Antibody variants against a Defence against restriction A domain

The target is the Defence against restriction A C-terminal domain-containing protein from Eubacteriales.

Target sequence: MGFEDMRYYSTQRPITPGSFPKPEGNTIEQIVNFPAKTYVDEIWKQAWGYIDYEKPLSEKDASDYELTQGGAYH

Starting antibody Fv, numbered sequentially along each chain: VH: QVQLQQSGPEVVKPGASVKMSCKASGYTVDNIFIHWVRQKPGQGLDWIGYILLNHDLTDYDEKFKGKATLTSDTSTSTAYMELSSLRSEDTAVYYCARSAQIEELNTIIDYWGQGTLVTVSS VL: DIVMTQSPDSLAVSLGERVTMNCKSSQSLLIRGSKKSFLAWYQQKPGQSPKLLIYWASTRASGVPDRFSGSGSGTDFTLTISSVQAEDVAVYYCQQLYLGYTFGGGTKLEIK

A model of the two together, with the target as the first chain:
Amino acid sequence: MGFEDMRYYSTQRPITPGSFPKPEGNTIEQIVNFPAKTYVDEIWKQAWGYIDYEKPLSEKDASDYELTQGGAYH
Amino acid sequence: QVQLQQSGPEVVKPGASVKMSCKASGYTVDNIFIHWVRQKPGQGLDWIGYILLNHDLTDYDEKFKGKATLTSDTSTSTAYMELSSLRSEDTAVYYCARSAQIEELNTIIDYWGQGTLVTVSS
Amino acid sequence: DIVMTQSPDSLAVSLGERVTMNCKSSQSLLIRGSKKSFLAWYQQKPGQSPKLLIYWASTRASGVPDRFSGSGSGTDFTLTISSVQAEDVAVYYCQQLYLGYTFGGGTKLEIK
Repeated sequence: MGFEDMRYYSTQRPITPGSFPKPEGNTIEQIVNFPAKTYVDEIWKQAWGYIDYEKPLSEKDASDYELTQGGAYH
Repeated sequence: QVQLQQSGPEVVKPGASVKMSCKASGYTVDNIFIHWVRQKPGQGLDWIGYILLNHDLTDYDEKFKGKATLTSDTSTSTAYMELSSLRSEDTAVYYCARSAQIEELNTIIDYWGQGTLVTVSS
Repeated sequence: DIVMTQSPDSLAVSLGERVTMNCKSSQSLLIRGSKKSFLAWYQQKPGQSPKLLIYWASTRASGVPDRFSGSGSGTDFTLTISSVQAEDVAVYYCQQLYLGYTFGGGTKLEIK
């Protein structure tokens, strides 16, 4: 049970309504914006915040919305 | 005390552009979203877009892309909206409003300016 | 695209009456882990700017009188004024804050 594998970081902008995909059959579990753009060790990038989904996004959806999966570098 | 002061009313002819301002003051956080909302006479509220002050990050409702352009001046904490190619149906009050970044979701619009009336008449 | 539908379009009540108005979204506004529905209510008095009343469906904004309450989750939401006062004459708007910033069409409250 690794929520980090279903956690997606927004690297280009704060997470706002409409800035993230909602694929059919998936559910958003949590949205967190950081107080400031913050370096995130597990993705080796700065991010504005993250979204937790019930299921992983497709690589296309993640790429199209400039989201970086939290477990990508393990 | 948070305040949003908008520029005065504008009367313009069809085809013209107008640029209005929204000066934010009295806040203590660095990341402020300035939203813009249109209200045509006797009608409801239409969200136009936002700009994140200090970062010039923007987002627009699809129907206002190409119509509205949002910019800001960080040194004066002022957001601007330019509306282009104005037509009579663009006559409306245009509000700015703010939301502040919070831990969960920075979408709550908690303060509104007084509105700027734009009248487009031939 | 989320469609927000408010009902009724208008209503007129006597001072002190309980008022209920409805807002329905075409999609769920619930973020499951946080258990928050991303819906806000605004009051716009004649000649004034909108003012925030309720956010997350049921949380009153600072300075809003206790007679205002919000309820509902997911797709069906209600704003209630427990005892209407003269100063409550306004148009009330709901807004979704989940996949955009869509407002409902508004409900106009009048005193008869």

All structures and binding outcomes here come from a structure prediction model and have not been measured.

Heavy-chain Gln101 in CDR-H3 lies against target Asn33 and hydrogen-bonds to the backbone of Phe34, while heavy-chain Glu104 grazes target Ile31, Val32 and Asn33. Is predicted binding better after Q101R+E104R, or not? It is far worse, and the starting design remains the baseline. The model cannot place the variant reliably, so no contacts explain the loss, and neither replacement can be singled out.

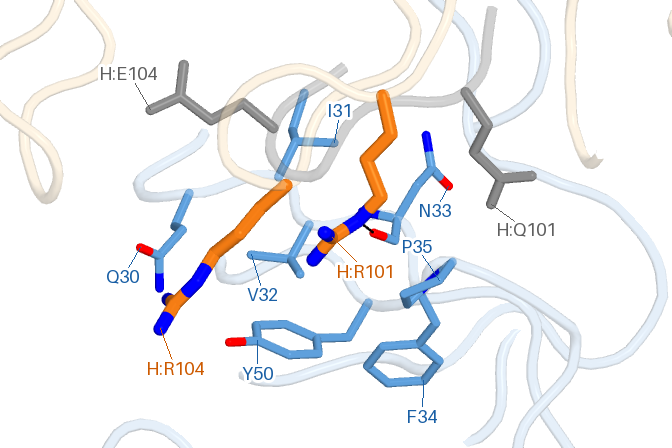
Heavy-chain Q101R+E104R near target Ile31 to Pro35, with old side chains gray, new ones orange and target residues blue. In every panel, a dashed line is a polar contact in that particular model; the discussion ignores those that don't recur across predictions.

Light-chain Gly100 in CDR-L3 sits just within reach of target Pro17 and Gly18. Does G100K cost anything in predicted binding? Yes, a great deal, and no dependable pose emerges. Glycine may be needed here because it takes so little room or permits an unusual backbone turn.

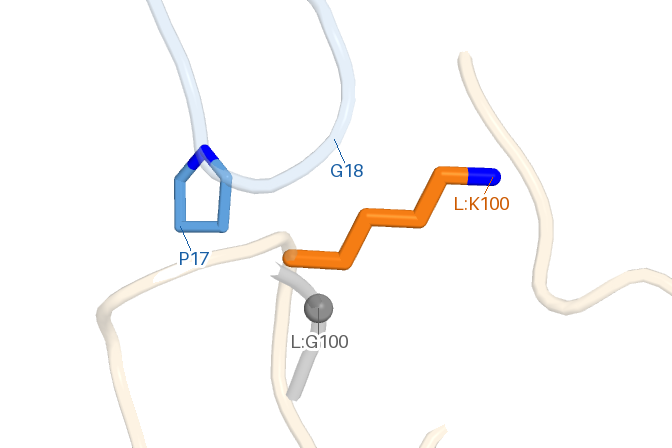
Light-chain G100K, overlaid on the baseline's pose, near target Pro17 and Gly18.

Heavy-chain Asn106 rests against target Asn33 and hydrogen-bonds to it, and light-chain Ile31 meets target Ile28 and Ile31. Would heavy-chain N106H + light-chain I31D be expected to raise or lower binding? Lower it sharply, most likely. The pose becomes uncertain. A charged aspartate plausibly suits two target isoleucines poorly, though the histidine may also contribute.

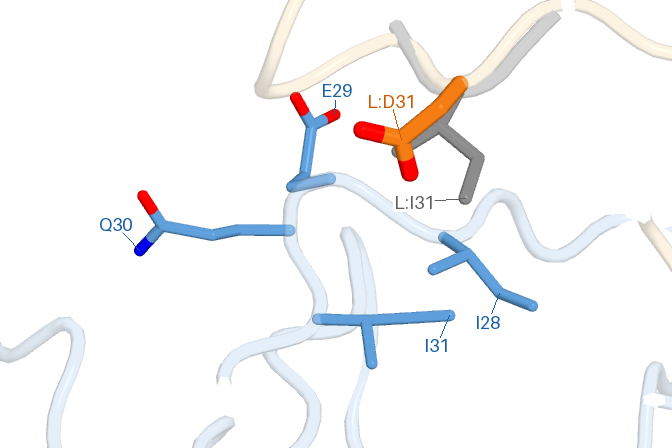
Light-chain I31D, overlaid on the baseline's pose, near target Ile28 to Ile31.

Does heavy-chain N106Y, replacing that same partner of target Asn33, help or hurt in the model? Neither, so the baseline stays. The tyrosine gives up the hydrogen bond and settles against target Pro17, Phe20 and Ile31. Nonpolar contact may roughly repay the lost polar one.

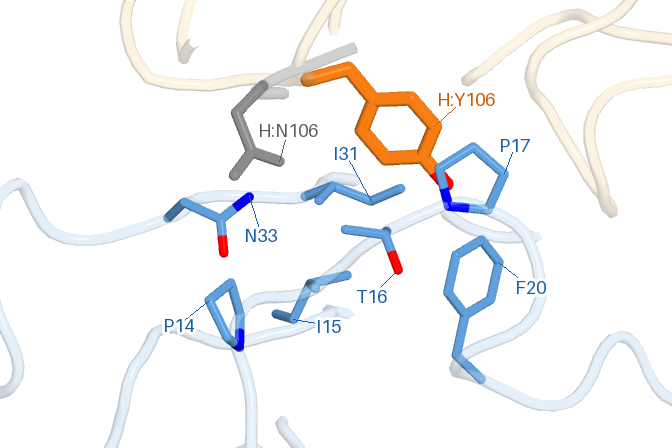
Heavy-chain N106Y among target Pro17, Phe20, Ile31 and Asn33.

Heavy-chain His55 in CDR-H2 leans on target Trp48, and light-chain Gly33 in CDR-L1 shares a backbone hydrogen bond with target Glu29. Is computed binding better after heavy-chain H55Y + light-chain G33R? Better, yes, and this becomes the baseline. The tyrosine stays on Trp48. The arginine keeps the backbone bond and adds salt bridges to target Glu29 and Asp52. Charge pairing and a larger ring could each help, but their shares are unknown.

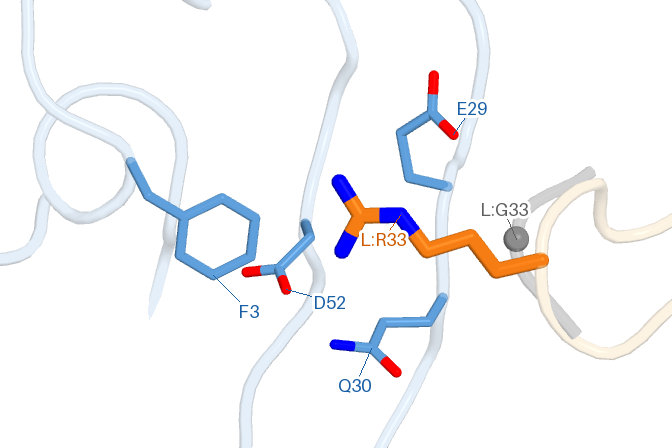
Light-chain G33R near target Glu29, Gln30 and Asp52.

Does heavy-chain Q101L, which removes the glutamine touching target Asn33 and bonding to Phe34, cost any modelled binding? No, it gains binding and is carried forward. Leucine loses the hydrogen bond but contacts target Pro14 and Trp48 as well as Asn33. Covering these nonpolar rings is apparently worth more than the bond.

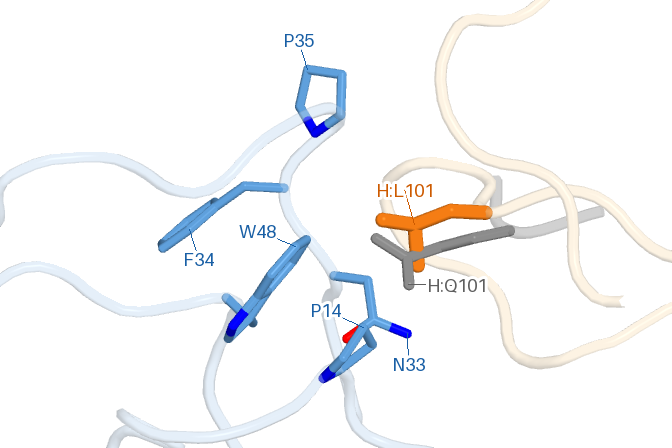
Heavy-chain Q101L among target Pro14, Asn33, Phe34 and Trp48.

Heavy-chain Ile102 makes no lasting contact with the target. Would I102A be expected to raise or lower binding? Neither; binding likely stays about the same, and isoleucine is retained. Alanine also stays clear of the target, so this side chain seems to contribute little.

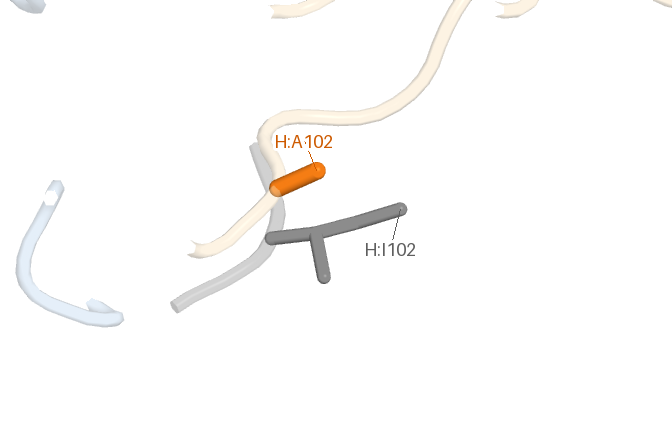
Heavy-chain I102A, with no target residue close enough to draw.

Heavy-chain Leu57 lies along target Arg13, while light-chain Arg32 touches target Thr27 and forms salt bridges with Glu29 and Glu54. Does heavy-chain L57F + light-chain R32H help or hurt predicted binding? It hurts badly. The phenylalanine extends its contact to target Pro14 and Trp48, but heavy-chain Thr58 loses its backbone hydrogen bond to Arg13. The shorter, mostly neutral histidine keeps only Thr27. The missing salt bridges are a likely cause, although neither replacement is tested alone.

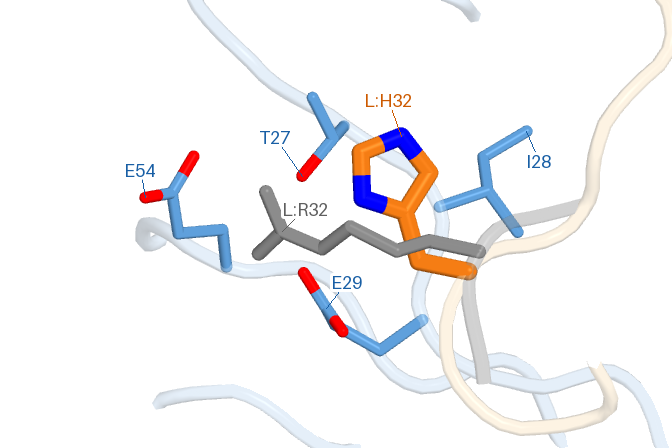
Light-chain R32H near target Thr27, Glu29 and Glu54.

Heavy-chain Leu52 sits against target Pro14 and Trp48. Is predicted binding better after L52F, or not? It is better, and the variant is the new baseline. Phenylalanine has the same partners, and its broad, flat ring probably fits the proline and tryptophan more closely. Elsewhere, light-chain Arg33 regains a salt bridge to target Asp52 that comes and goes between models.

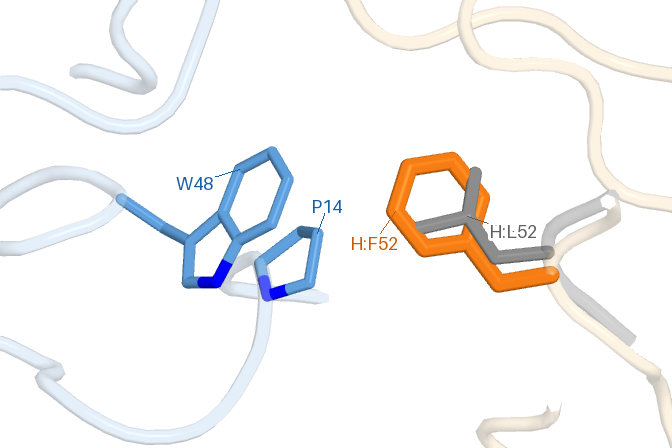
Heavy-chain L52F beside target Pro14 and Trp48.

Heavy-chain Tyr55 also rests on target Trp48. Does Y55Q cost anything in computed binding? Yes, binding weakens, so tyrosine stays. Glutamine still reaches Trp48, but a flexible, polar side chain presumably covers the indole less well than an aromatic ring does.

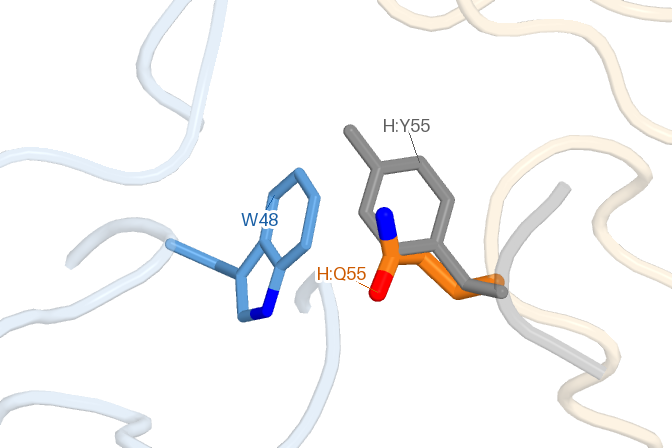
Heavy-chain Y55Q beside target Trp48.

Light-chain Leu97 brushes target Pro17, and light-chain Gly100 brushes Pro17 and Gly18. Would L97R+G100V be expected to raise or lower binding? Lower it greatly, most likely. Both new residues remain marginal contacts, yet heavy-chain Leu105 leaves target Ile15 and Thr16, and heavy-chain Thr58 loses its bond to Arg13. This suggests an indirect shift in the loops. It echoes G100K, though the arginine may share the blame.

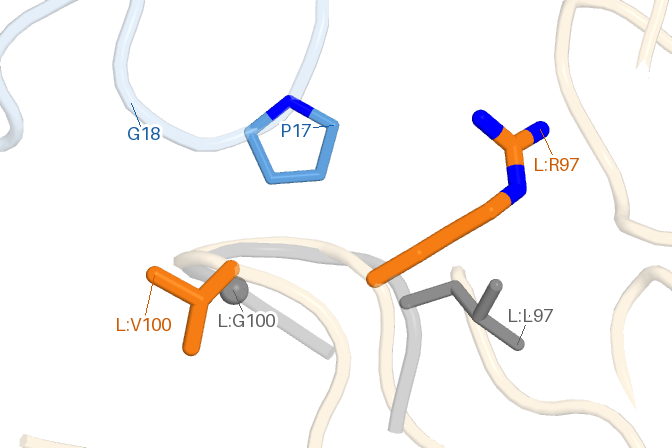
Light-chain L97R+G100V near target Pro17 and Gly18.

Light-chain Ser34 only skims target Glu29. Does S34T help or hurt in the model? Neither, and it is not adopted. Threonine skims Glu29 and Gln30, while light-chain Ile31 gains contact with target Ile28 and Gln30, and light-chain Arg33 nears the like charge of target Arg7. An extra methyl group at the rim seems to matter little.

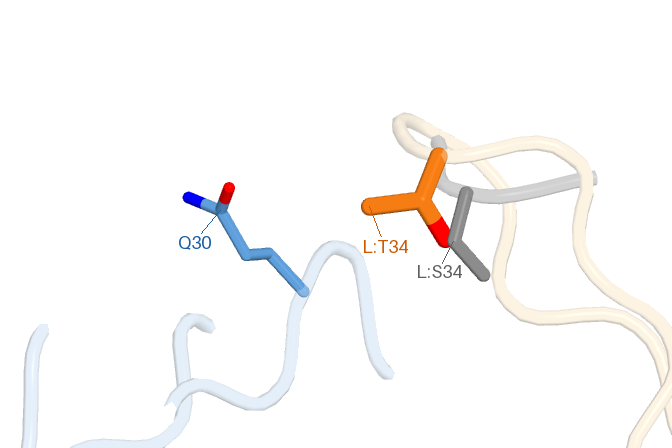
Light-chain S34T near target Gln30.

In the present baseline, heavy-chain Ile102 grazes target Asn33, and light-chain Gly100 remains near target Pro17 and Gly18. Is modelled binding better after heavy-chain I102Q + light-chain G100V? No, it is much worse. The glutamine makes no steady contact, the valine hardly any, and heavy-chain Leu105 withdraws from target Ile15, Thr16 and Ile31. Since position 102 tolerated alanine, losing the glycine is the likelier cause.

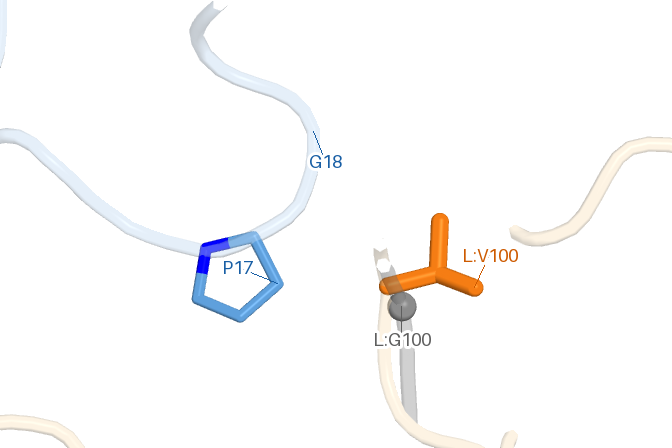
Light-chain G100V near target Pro17 and Gly18.

Heavy-chain Asn106 now only brushes target Ile15, Thr16 and Pro17, and light-chain Leu97 brushes Pro17. Does heavy-chain N106Y + light-chain L97V cost any predicted binding? No, it gains, and both replacements join the baseline. Tyrosine lies against target Pro14, Thr16 and Asn33, while valine stays peripheral. Heavy-chain Glu104 gains contact with target Val32 and a backbone hydrogen bond with Asn33, and heavy-chain Leu101 leaves Pro14 and Trp48. CDR-H3 seems to have settled differently. N106Y alone made no difference earlier, so the gain may depend on the valine or on the intervening replacements.

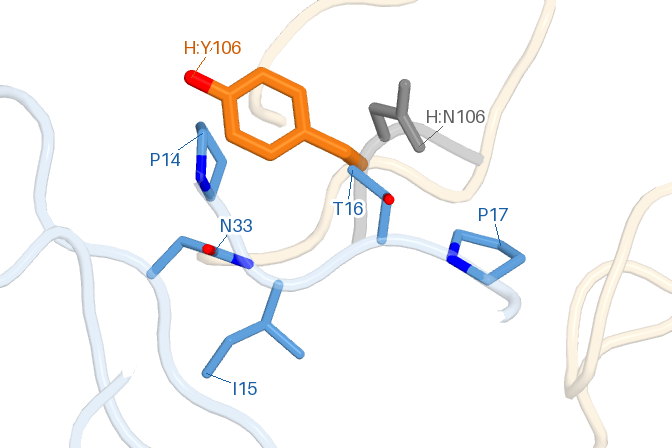
Heavy-chain N106Y among target Pro14, Thr16 and Asn33.

Heavy-chain Phe33 in CDR-H1 covers target Pro14 and Thr16. Would F33K be expected to raise or lower binding? Lower it, most likely. Lysine hydrogen-bonds to Thr16 but no longer covers either residue. Heavy-chain Tyr50 loses its own bond to Thr16, and heavy-chain Phe52 parts from target Trp48. The ring probably supports a cluster of contacts that new polar bonding cannot replace.

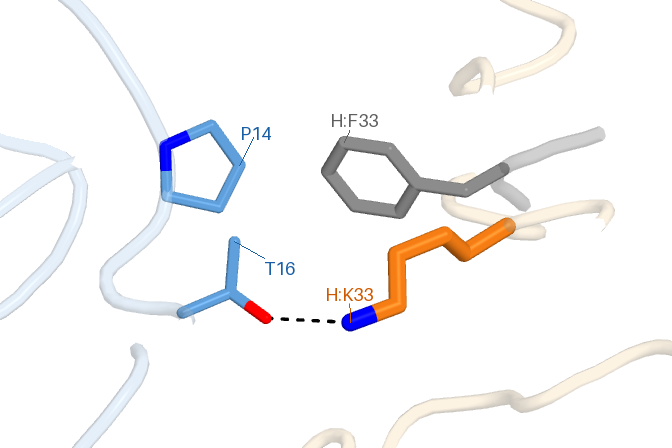
Heavy-chain F33K beside target Pro14 and Thr16.

Heavy-chain Leu57 flanks target Arg13, and light-chain Val97 just reaches target Pro17. Does heavy-chain L57D + light-chain V97G help or hurt computed binding? It hurts greatly. Aspartate forms a salt bridge with Arg13 and glycine remains marginal, but heavy-chain Thr58 loses its bond to Arg13 and heavy-chain Thr107 leaves Pro17. An exposed salt bridge may be worth little, or glycine may loosen CDR-L3; this pair cannot separate the two.

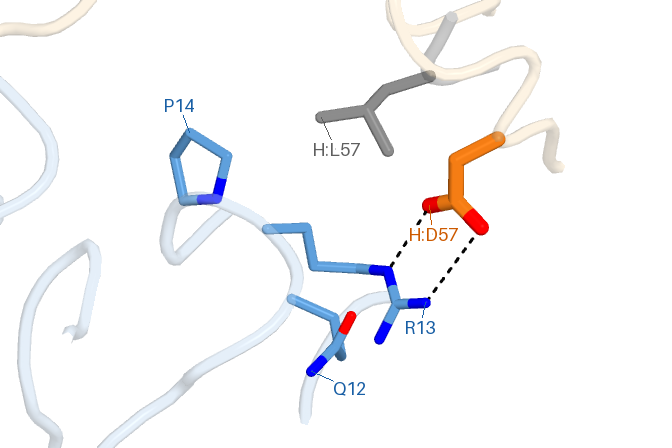
Heavy-chain L57D near target Gln12, Arg13 and Pro14.

Heavy-chain Leu101 now contacts target Asn33 and Pro35. Is predicted binding better after L101R, or not? Not better; it is essentially unchanged, and leucine stays. Arginine keeps both partners, adds target Phe34 and hydrogen-bonds to the backbone of Asn33. Its long stem can apparently stand in for leucine. This casts suspicion on E104R in the earlier Q101R+E104R variant, although the surrounding residues have changed since.

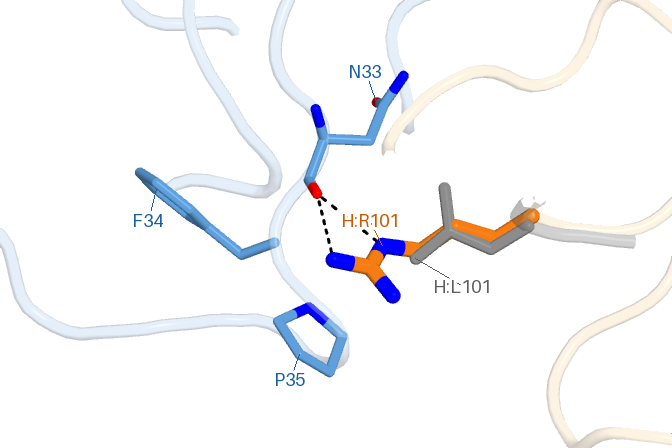
Heavy-chain L101R beside target Asn33, Phe34 and Pro35.

Heavy-chain Tyr106 meets target Pro14, Thr16 and Asn33, while light-chain Gly100 sits at the edge of target Pro17 and Gly18. Does heavy-chain Y106W + light-chain G100Y cost anything in modelled binding? Yes, a large amount. Tryptophan spreads over target Ile15, Thr16, Pro17, Ile31 and Asn33, and the new tyrosine presses on Gly18, but heavy-chain Glu104 loses its hold on target Val32 and Asn33. Added bulk may displace CDR-H3. Every variant lacking Gly100 fares poorly, so the tryptophan's own effect remains unclear.

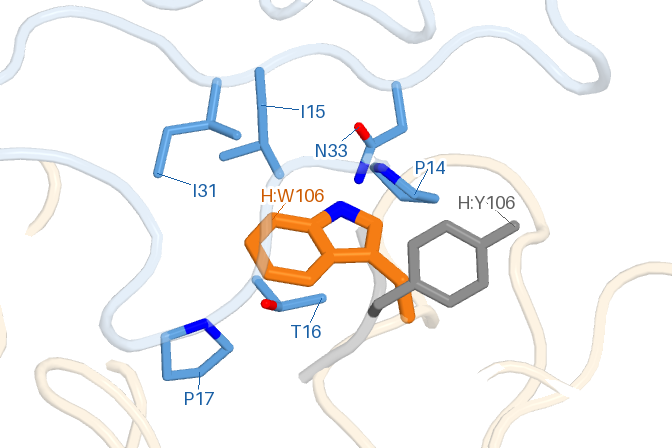
Heavy-chain Y106W among target Pro14 to Pro17, Ile31 and Asn33.

The best design overall carries heavy-chain L52F+H55Y+Q101L+N106Y and light-chain G33R+L97V. It is predicted to bind far better than the starting antibody, with a confidently modelled interface.

Final sequence: VH: QVQLQQSGPEVVKPGASVKMSCKASGYTVDNIFIHWVRQKPGQGLDWIGYIFLNYDLTDYDEKFKGKATLTSDTSTSTAYMELSSLRSEDTAVYYCARSALIEELYTIIDYWGQGTLVTVSS VL: DIVMTQSPDSLAVSLGERVTMNCKSSQSLLIRRSKKSFLAWYQQKPGQSPKLLIYWASTRASGVPDRFSGSGSGTDFTLTISSVQAEDVAVYYCQQVYLGYTFGGGTKLEIK

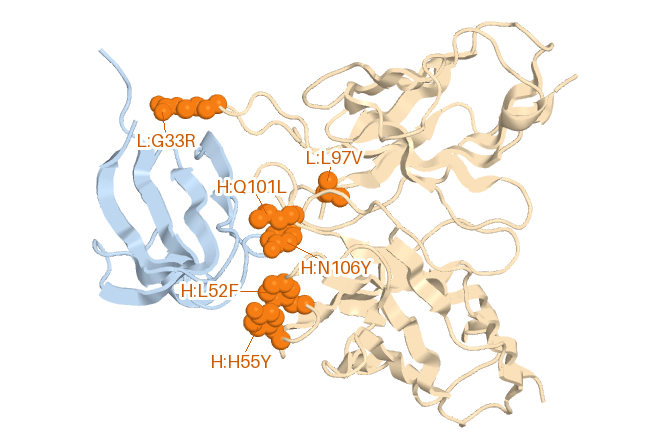
The final complex, with the target pale blue, the antibody pale orange and side chains that differ from the start as orange spheres.

The predictions favor aromatic rings over target Pro14, Thr16 and Trp48. Phenylalanine at heavy-chain 33 and 52 and tyrosine at 55 have the clearest support, since lysine, leucine and glutamine, respectively, do worse there. Heavy-chain Tyr50 adds a hydrogen bond to Thr16, and Leu57 and Thr58 hold target Arg13.

Along target Ile31 to Pro35, the models favor leucine or arginine at heavy-chain 101, with Glu104 bonding through its backbone and Leu105 covering Ile31. Tyrosine suits heavy-chain 106 in the final setting. Positive charge at light-chain 32 and 33 appears to suit the acidic patch around target Glu29, next to nonpolar contacts from light-chain Ile31, though these positions change only in paired replacements.

Heavy-chain 102 and light-chain 34 tolerate the modest changes tried. The predictions argue most consistently against replacing light-chain Gly100, even though it scarcely touches the target. They also discourage trading the aromatic rings for polar side chains, or valuing a new contact without checking which neighboring contacts disappear.